# A helical minibinder and a DUF397 protein

The target is a DUF397 domain-containing protein from Pseudonocardiaceae, or possibly one domain of it: MSTPKRRAGWRKSTYSDQGNGCVEVDFTSDGVEIRHSKIPDSPVIRFTEAHWSLWLDEVINGDFTNSNGAVIVTTQPNAWTVHDPATAVTLVYDRSEWWSFERGVRDGEFDPKTAVTALS

The starting binder has 78 residues: QQLLLAGLSPAERARRERAEANLRRQMASIKRYARENNEDFGEPDSTTSIYFNTYYDIYQDYQPGITREEFAEFFRAQ

In silico complex, binder last:
């Protein structure tokens, strides 16, 4: 029987619109998880803290070299596809959902240092 | 393709089976989303169509040669 992992709780960017979907982020004792708030039983992509930090740099720069160790991002005019090749889990965000996430990232809302304080 | 599967270790096969199961669960979730939001799989640029096309591309790794029409039938069954 395994011990349940600890969670800070699913949160979204303060820039997210009330009636729309969004990137949701949860900081856990194992790392970081993301999902889509509007998808029923949303699939979850999991990052180590190190992979998360590298990926956040790609998000901020808008340059998806996909060398973060966890996910491949593919962009289309109105879609950001985040794909975990190890698990085949895939999340697709529209421009509004992605913009809100990116703005939150830029403000430090999803930095691991902040999340560690919440877990303590 | 079939020969590549025959060369997989038990651990690699298990990982691949789990990844395929994840894809099928995701398809089921998107079917529910499409129904709840009255979206058609063929509607361009809809959330549902983007997921469908993405899963079709990925699923080629699990069933090489599956046509788009065959995949649509498979997707609807999940």
């Amino acid at each position: 029987m395994s011990t349940p992992k600890r969670r800070a709780g699913w949160r979204k960017s303060t820039y997210s619109d009330q009636g729309n979907g969004c990137v949701e982020v949860d900081f856990t004792s194992d790392g970081v998880e993301i999902r889509h708030s509007k998808i029923p039983d949303s699939p979850v992509i999991r990052f180590t803290e190190a992979h998360w930090s590298l990926w956040l740099d790609e998000v901020i720069n808008g340059d998806f070299t996909n060398s973060n160790g966890a996910v491949i991002v593919t962009t289309q005019p109105n879609a950001w596809t985040v794909h975990d090749p190890a698990t085949a889990v895939t999340l697709v965000y529209d421009r509004s959902e992605w913009w809100s996430f990116e703005r939150g990232v830029r403000d430090g809302e999803f930095d691991p240092k902040t999340a560690v304080t919440a877990l303590s | 393709q079939q020969l590549l599967l025959a060369g997989l270790s038990p651990a690699e096969r298990a990982r691949r089976e789990r990844a395929e199961a994840n894809l099928r669960r995701q398809m089921a979730s998107i079917k529910r989303y499409a129904r709840e939001n009255n979206e058609d799989f063929g509607e361009p640029d809809s959330t549902t169509s983007i997921y469908f096309n993405t899963y079709y591309d990925i699923y080629q790794d699990y069933q090489p040669g599956i046509t788009r029409e065959e995949f649509a039938e498979f997707f609807r069954a999940q």

The site on the target combines strand residues, including H36, T81, H83 and A88 through V92, with loops that supply K38 through P43, T87 and D94. The binder meets this surface with its first two helices. All structures and outcomes here are computed, and none is measured. Every mutation is in the binder, and each mutant is built from and compared with the current lead, the best design up to that point.

## The target's strands and the I39 loop

Q26, in the first helix, lies against the target's P43 and V89 and hydrogen bonds to the backbone of A88 and T90. What does Q26H do? The modelled interaction gets much weaker, and the mutant cannot be placed reliably. In this design, histidine may be unable to replace the backbone bonds that a flexible glutamine makes.

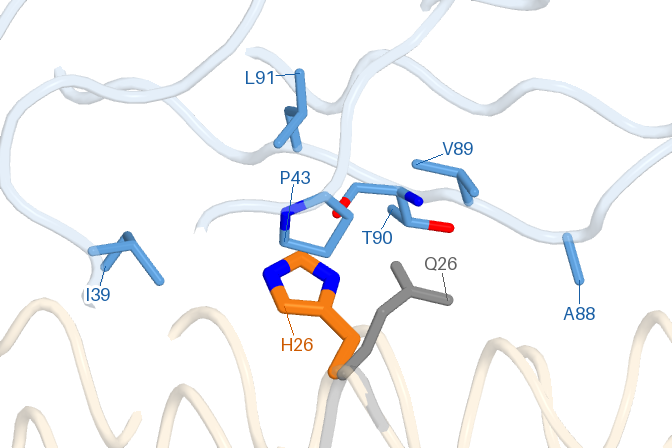
Q26H near the target's P43, A88, V89 and T90, with the old side chain gray, the new one orange and target residues blue, as in all close-ups. Here and below, any dashes link polar atoms that lie close in one sampled model; only those that persist from model to model count as bonds in the text.

I58, in the second helix, rests against the target's H83. What happens when I58V trims away one carbon? The modelled interaction strengthens, and this mutant becomes the current lead. Valine still meets H83, so the contacts alone do not explain the gain, though the smaller side chain may sit more comfortably.

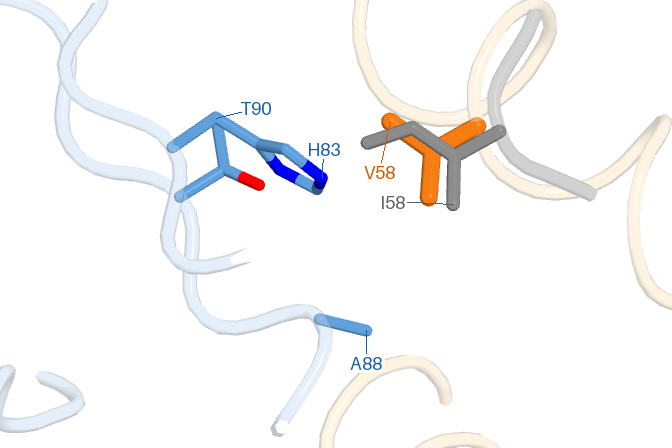
I58V beside the target's H83, A88 and T90.

I30, in the first helix, touches the target's I39. How does the longer, unbranched side chain of I30M fare? The modelled interaction is far weaker. Methionine reaches the target's H36 and K38 instead, and the binder shifts. Its Y55 gains contact with the target's V92, but its S29, R32 and Y33 lose links to P40 and D41. Isoleucine's shape probably helps seat the helix against this loop.

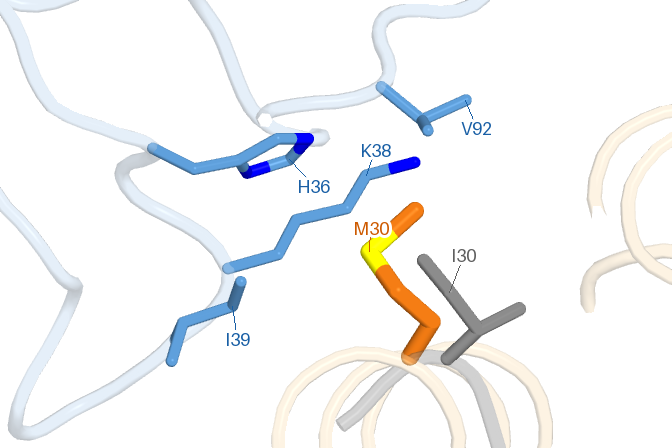
I30M with the two binders overlaid, near the target's H36, K38, I39 and V92.

Y51, in the second helix, joins I30 at the target's I39, touches L91 and V92, and hydrogen bonds to the V92 backbone. What comes of I30L+Y51R? The modelled interaction weakens sharply. Leucine finds no lasting partner, while arginine keeps I39 and V92 but loses L91 and the backbone bond. The binder's T47 also loses its hydrogen bond to the target's K38. A charged side chain may suit this hydrophobic patch poorly, but either mutation could be responsible.

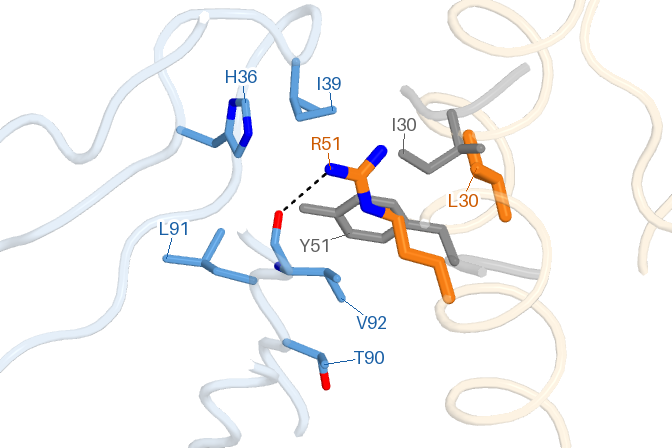
I30L+Y51R among the target's H36, I39, L91 and V92.

## Around the target's H83 and T90

Neither D61 in the second helix nor F74 in the third keeps a contact with the target. Does D61Q+F74L matter? It does: the modelled interaction becomes much weaker, with no dependable placement of the binder. The pair alone cannot tell us which mutation is to blame.

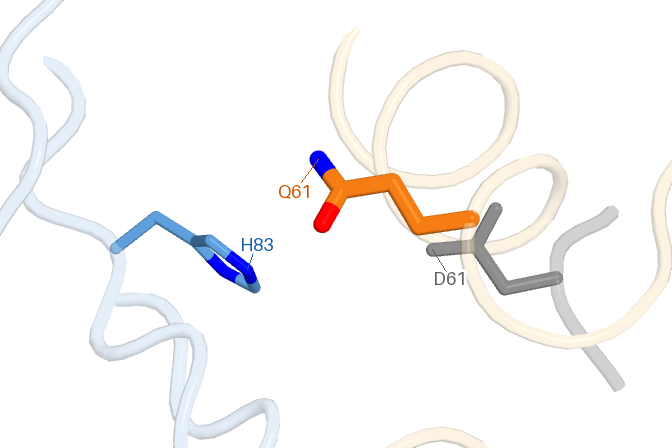
D61Q near the target's H83.

What about D61Q by itself, replacing that same unengaged aspartate? Again the modelled interaction is much weaker, so F74L is not needed for a large loss. Glutamine grazes the target's H83, the binder moves, and its S29, R32 and T47 lose polar links to the target's P40, D41 and K38. Aspartate's charge may help position the helix, although the contacts do not establish that.

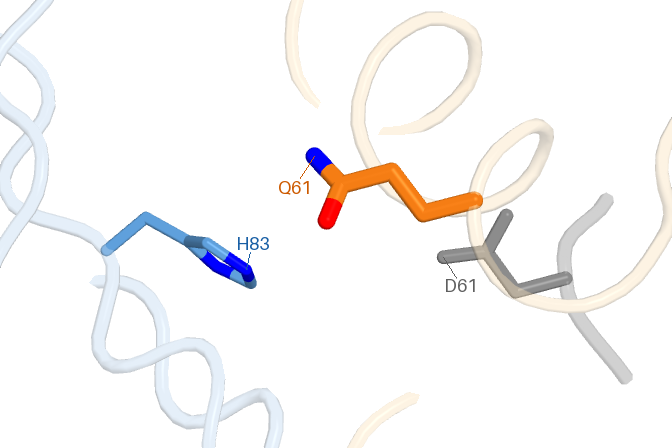
D61Q alone, with the target's H83.

P44 and Q63 lie in binder loops, with no lasting target partner. What follows when P44E+Q63R adds charges there? The modelled interaction stays about the same, and the current lead is kept. Neither new residue engages the target, which probably explains the indifference.

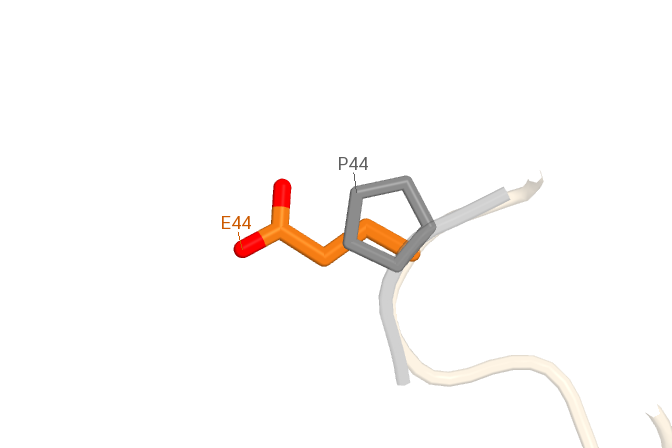
P44E, with no target residue near enough to draw.

Y55, in the second helix, only brushes the target's T90. What is the effect of removing its hydroxyl with Y55F? The modelled interaction gets far weaker, and no trustworthy arrangement emerges. The hydroxyl may matter, but so light a contact does not show why.

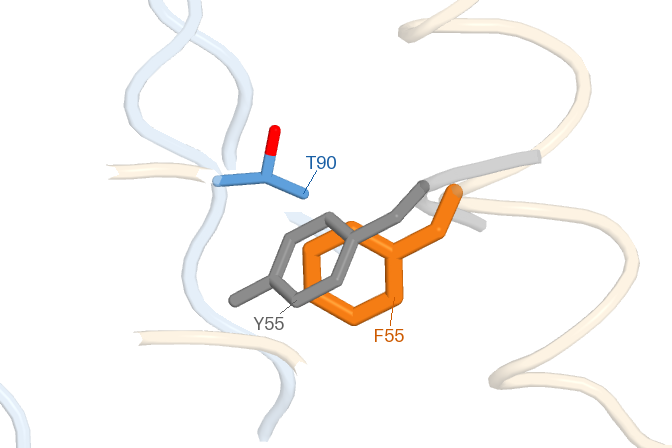
Y55F beside the target's T90.

And if Y55W puts a larger ring at that light contact with T90? Here too the modelled interaction weakens greatly. Tryptophan hydrogen bonds to T90, and the binder's I50 and Y51 gain contacts, but its I30 leaves the target's I39 and its T47 loses the bond to K38. With phenylalanine also faring poorly, this position seems to need tyrosine's particular combination of size and polarity.

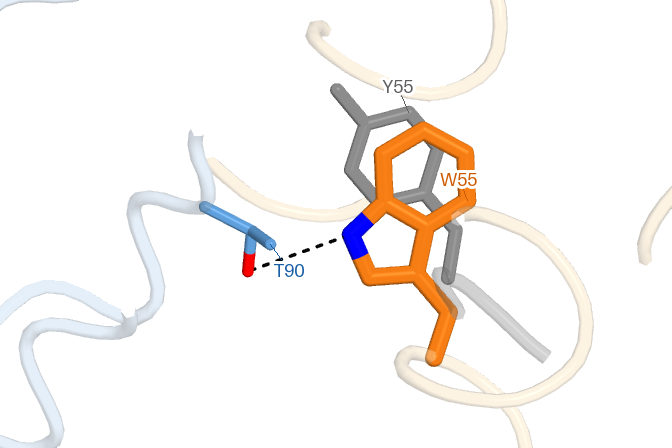
Y55W beside the target's T90.

## The target's P40 loop and T81 strand

In the first helix, S29 hydrogen bonds to the backbone of the target's P40, while K31 has no regular partner. How does S29I+K31R compare? The modelled interaction gets stronger, and both mutations enter the current lead. Isoleucine trades the hydrogen bond for contact with the target's P43, and arginine stays unengaged. Covering the nonpolar proline ring is a plausible reason, although neither mutation is tested alone.

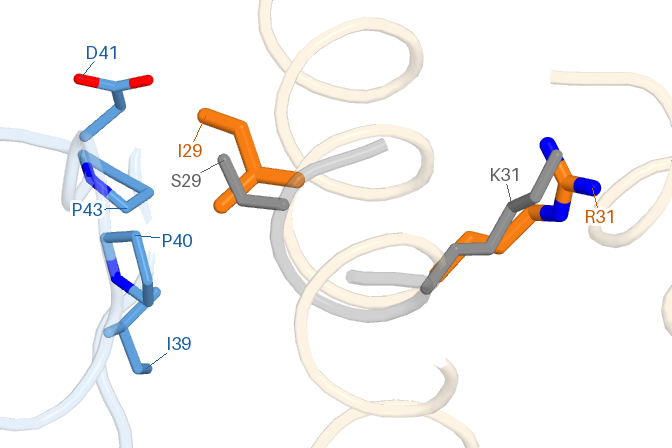
S29I+K31R near the target's I39, P40, D41 and P43.

T54, in the second helix, sits against the target's V92. What does shrinking it with T54A bring? A much weaker modelled interaction results. Alanine touches both T81 and V92, and the binder's I50 gains the target's A79 and D94. However, its I29 leaves P43 and its T47 leaves K38. Threonine may set the spacing of the helix against the strands, allowing those other contacts to form.

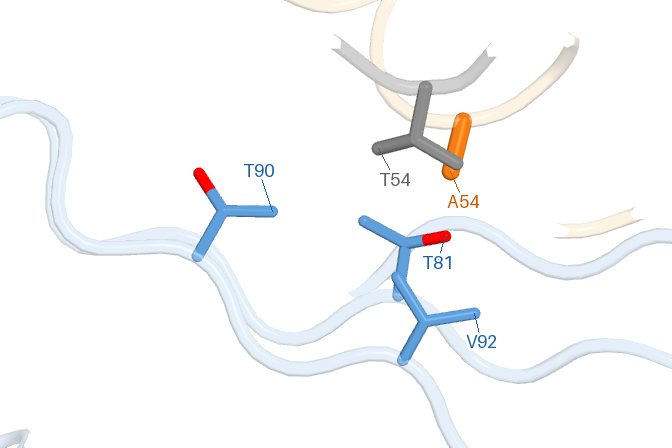
T54A near the target's T81, T90 and V92.

R32 forms a salt bridge with the target's D41, and V58 meets its H83. Where does R32G+V58Q leave us? The modelled interaction is far weaker. Glutamine hydrogen bonds to H83 and T90, but the salt bridge disappears and the binder's A19 loses the target's T87. Glycine may also destabilize the first helix. We cannot separate the two mutations, but the new hydrogen bonds evidently do not make up the cost.

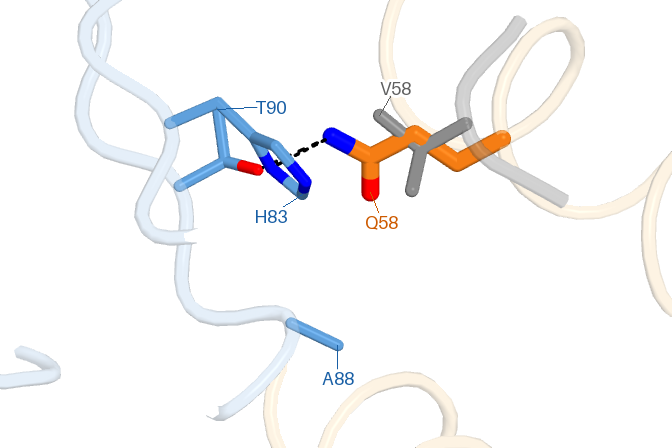
V58Q beside the target's H83, A88 and T90.

## The binder's connecting loop and third helix

F41, in the loop after the first helix, has no sustained target contact. What does F41I change? The modelled interaction weakens. Isoleucine makes no such contact either, so the cause is unclear; the ring may support the binder's own fold.

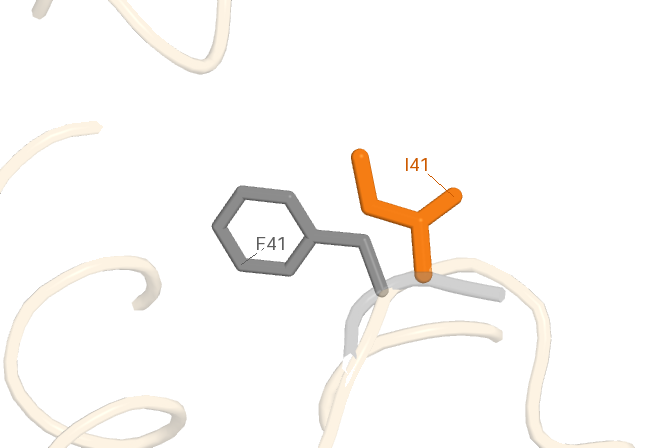
F41I, with no target residue close enough to show.

E73, in the third helix, likewise lacks a target partner. How does reversing its charge with E73R turn out? The modelled interaction again gets weaker. Arginine remains unengaged, leaving the contacts silent on the reason, though a longer-range electrostatic effect is possible.

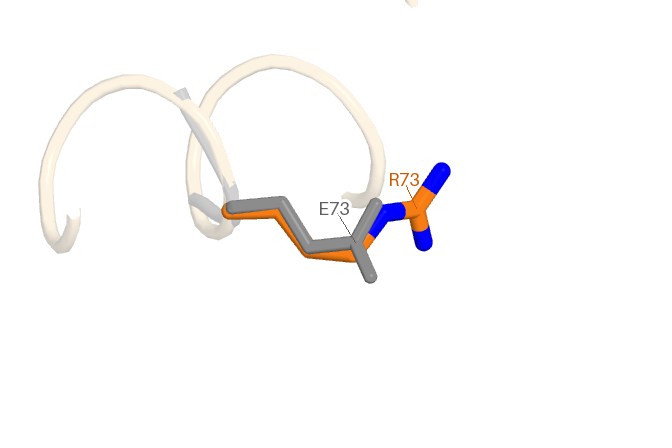
E73R, with no target residue within drawing range.

## From the target's V92 across to P43

Y33 lies against the target's K38 and I39, while Y51 touches L91 and V92 and bonds to the V92 backbone. What happens with Y33I+Y51N? The modelled interaction weakens greatly, and the binder adopts a different position. Isoleucine retains only K38, and asparagine has no stable partner. Losing both broad rings probably removes surface that holds the helices in place.

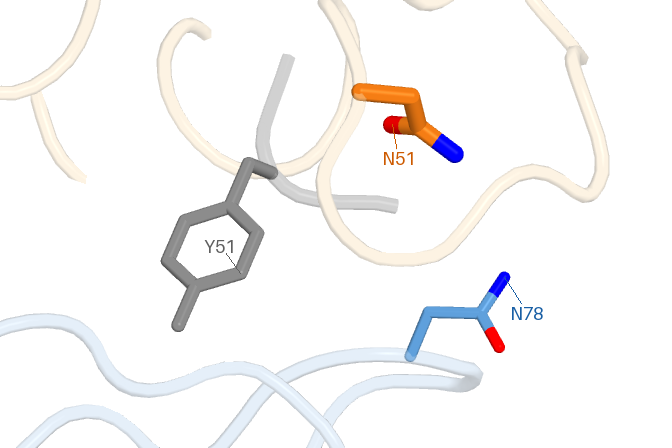
Y51N with the two binders overlaid, near the target's N78.

Y33I+Y51F changes the same tyrosines, at the target's K38 loop and V92 strand, but keeps a ring at 51. How does that compare with the current lead? The modelled interaction is far weaker, and the binder's placement is uncertain. Phenylalanine lacks the hydroxyl that presumably bonds to V92, but both mutants share Y33I, so we cannot single out that loss.

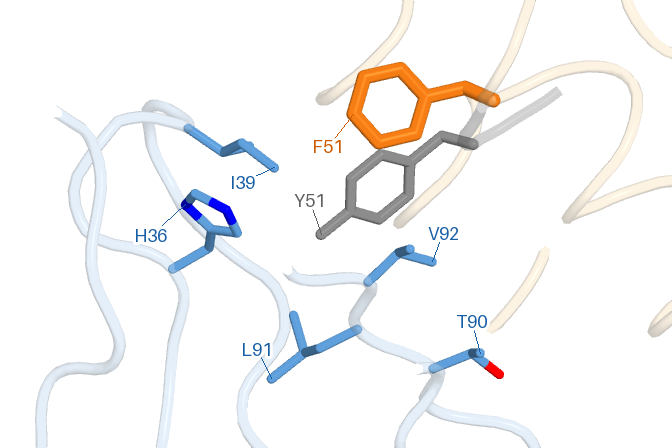
Y51F overlaid on the earlier design's position, near the target's H36, I39, L91 and V92.

I50, in the second helix, touches the target's V92. What does moving its branch point with I50L do? The modelled interaction grows stronger, giving a new current lead. Leucine now lies against the target's D94. The binder's Y51 gains the target's H36, and its T54 both touches and hydrogen bonds to T81. The new shape seems to let neighboring residues settle more fully onto the strands.

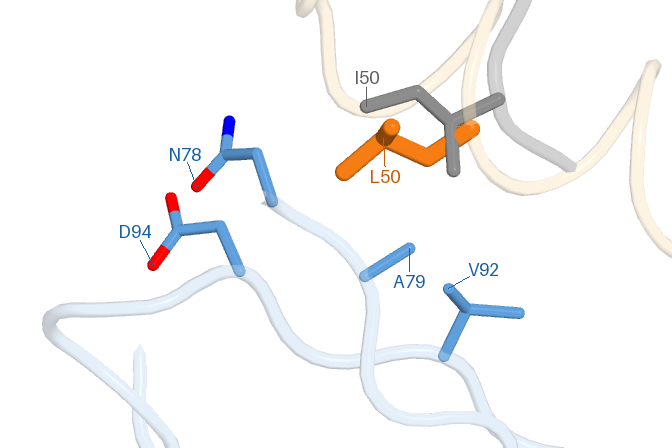
I50L near the target's A79, V92 and D94.

T47 touches and hydrogen bonds to the target's K38, and L50 meets D94. What is the result of T47P+L50F? The modelled interaction becomes much weaker. Proline loses K38, phenylalanine turns to the target's A79, and the binder shifts, with its I29 leaving P43 and its Y51 leaving H36 and I39. The missing hydroxyl, the bulkier ring or both could be the cause.

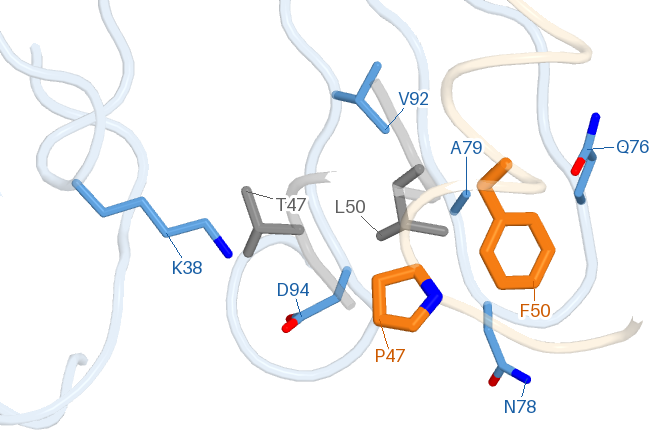
T47P+L50F near the target's K38, A79, V92 and D94.

Q26 still meets the target's P43 and V89 and bonds to the A88 and T90 backbone. What does Q26H do in the current lead? This time the modelled interaction is essentially unchanged, and glutamine stays. Histidine keeps P43 and V89 without the backbone bonds, while the binder's I29 moves from P43 to D41. The mutations adopted since the earlier attempt may make the interface less dependent on those bonds.

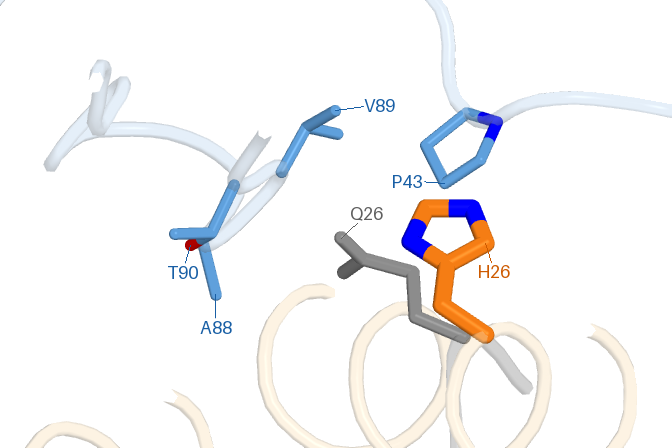
Q26H beside the target's P43, A88, V89 and T90.

## The whole interface

The best design carries S29I+K31R+I50L+I58V. Its modelled interaction is much stronger than the starting binder's, and its interface is predicted with confidence.

Its sequence is: QQLLLAGLSPAERARRERAEANLRRQMAIIRRYARENNEDFGEPDSTTSLYFNTYYDVYQDYQPGITREEFAEFFRAQ

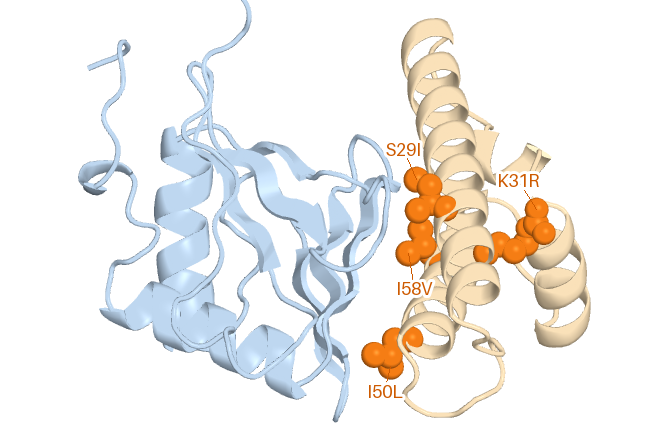
The final complex, with the target pale blue, the binder pale orange and side chains that differ from the start as orange spheres.

Along the first helix, the predictions favor isoleucine at 30 against the target's I39 and, from paired mutations only, isoleucine at 29 against P43 and tyrosine at 33 over K38 and I39. Glutamine at 26 bonds to the target's strand backbone, with histidine tolerated only in the improved design. The binder's A19 and N22 meet the target's T87, though neither is varied.

Along the second helix, the predictions favor leucine at 50 by the target's D94, threonine at 54 by T81 and V92, tyrosine at 55 by T90, and a compact valine at 58 by H83. They also support keeping the binder's Y51 on the hydrophobic patch around V92 and its T47 bonded to K38, although both are changed only in pairs.

The predictions disfavor methionine at 30, alanine at 54, other rings at 55, and new hydrogen bonds gained at the expense of the K38 loop. They also argue against treating unengaged residues as free to change, since D61Q, F41I and E73R each weaken the modelled interaction.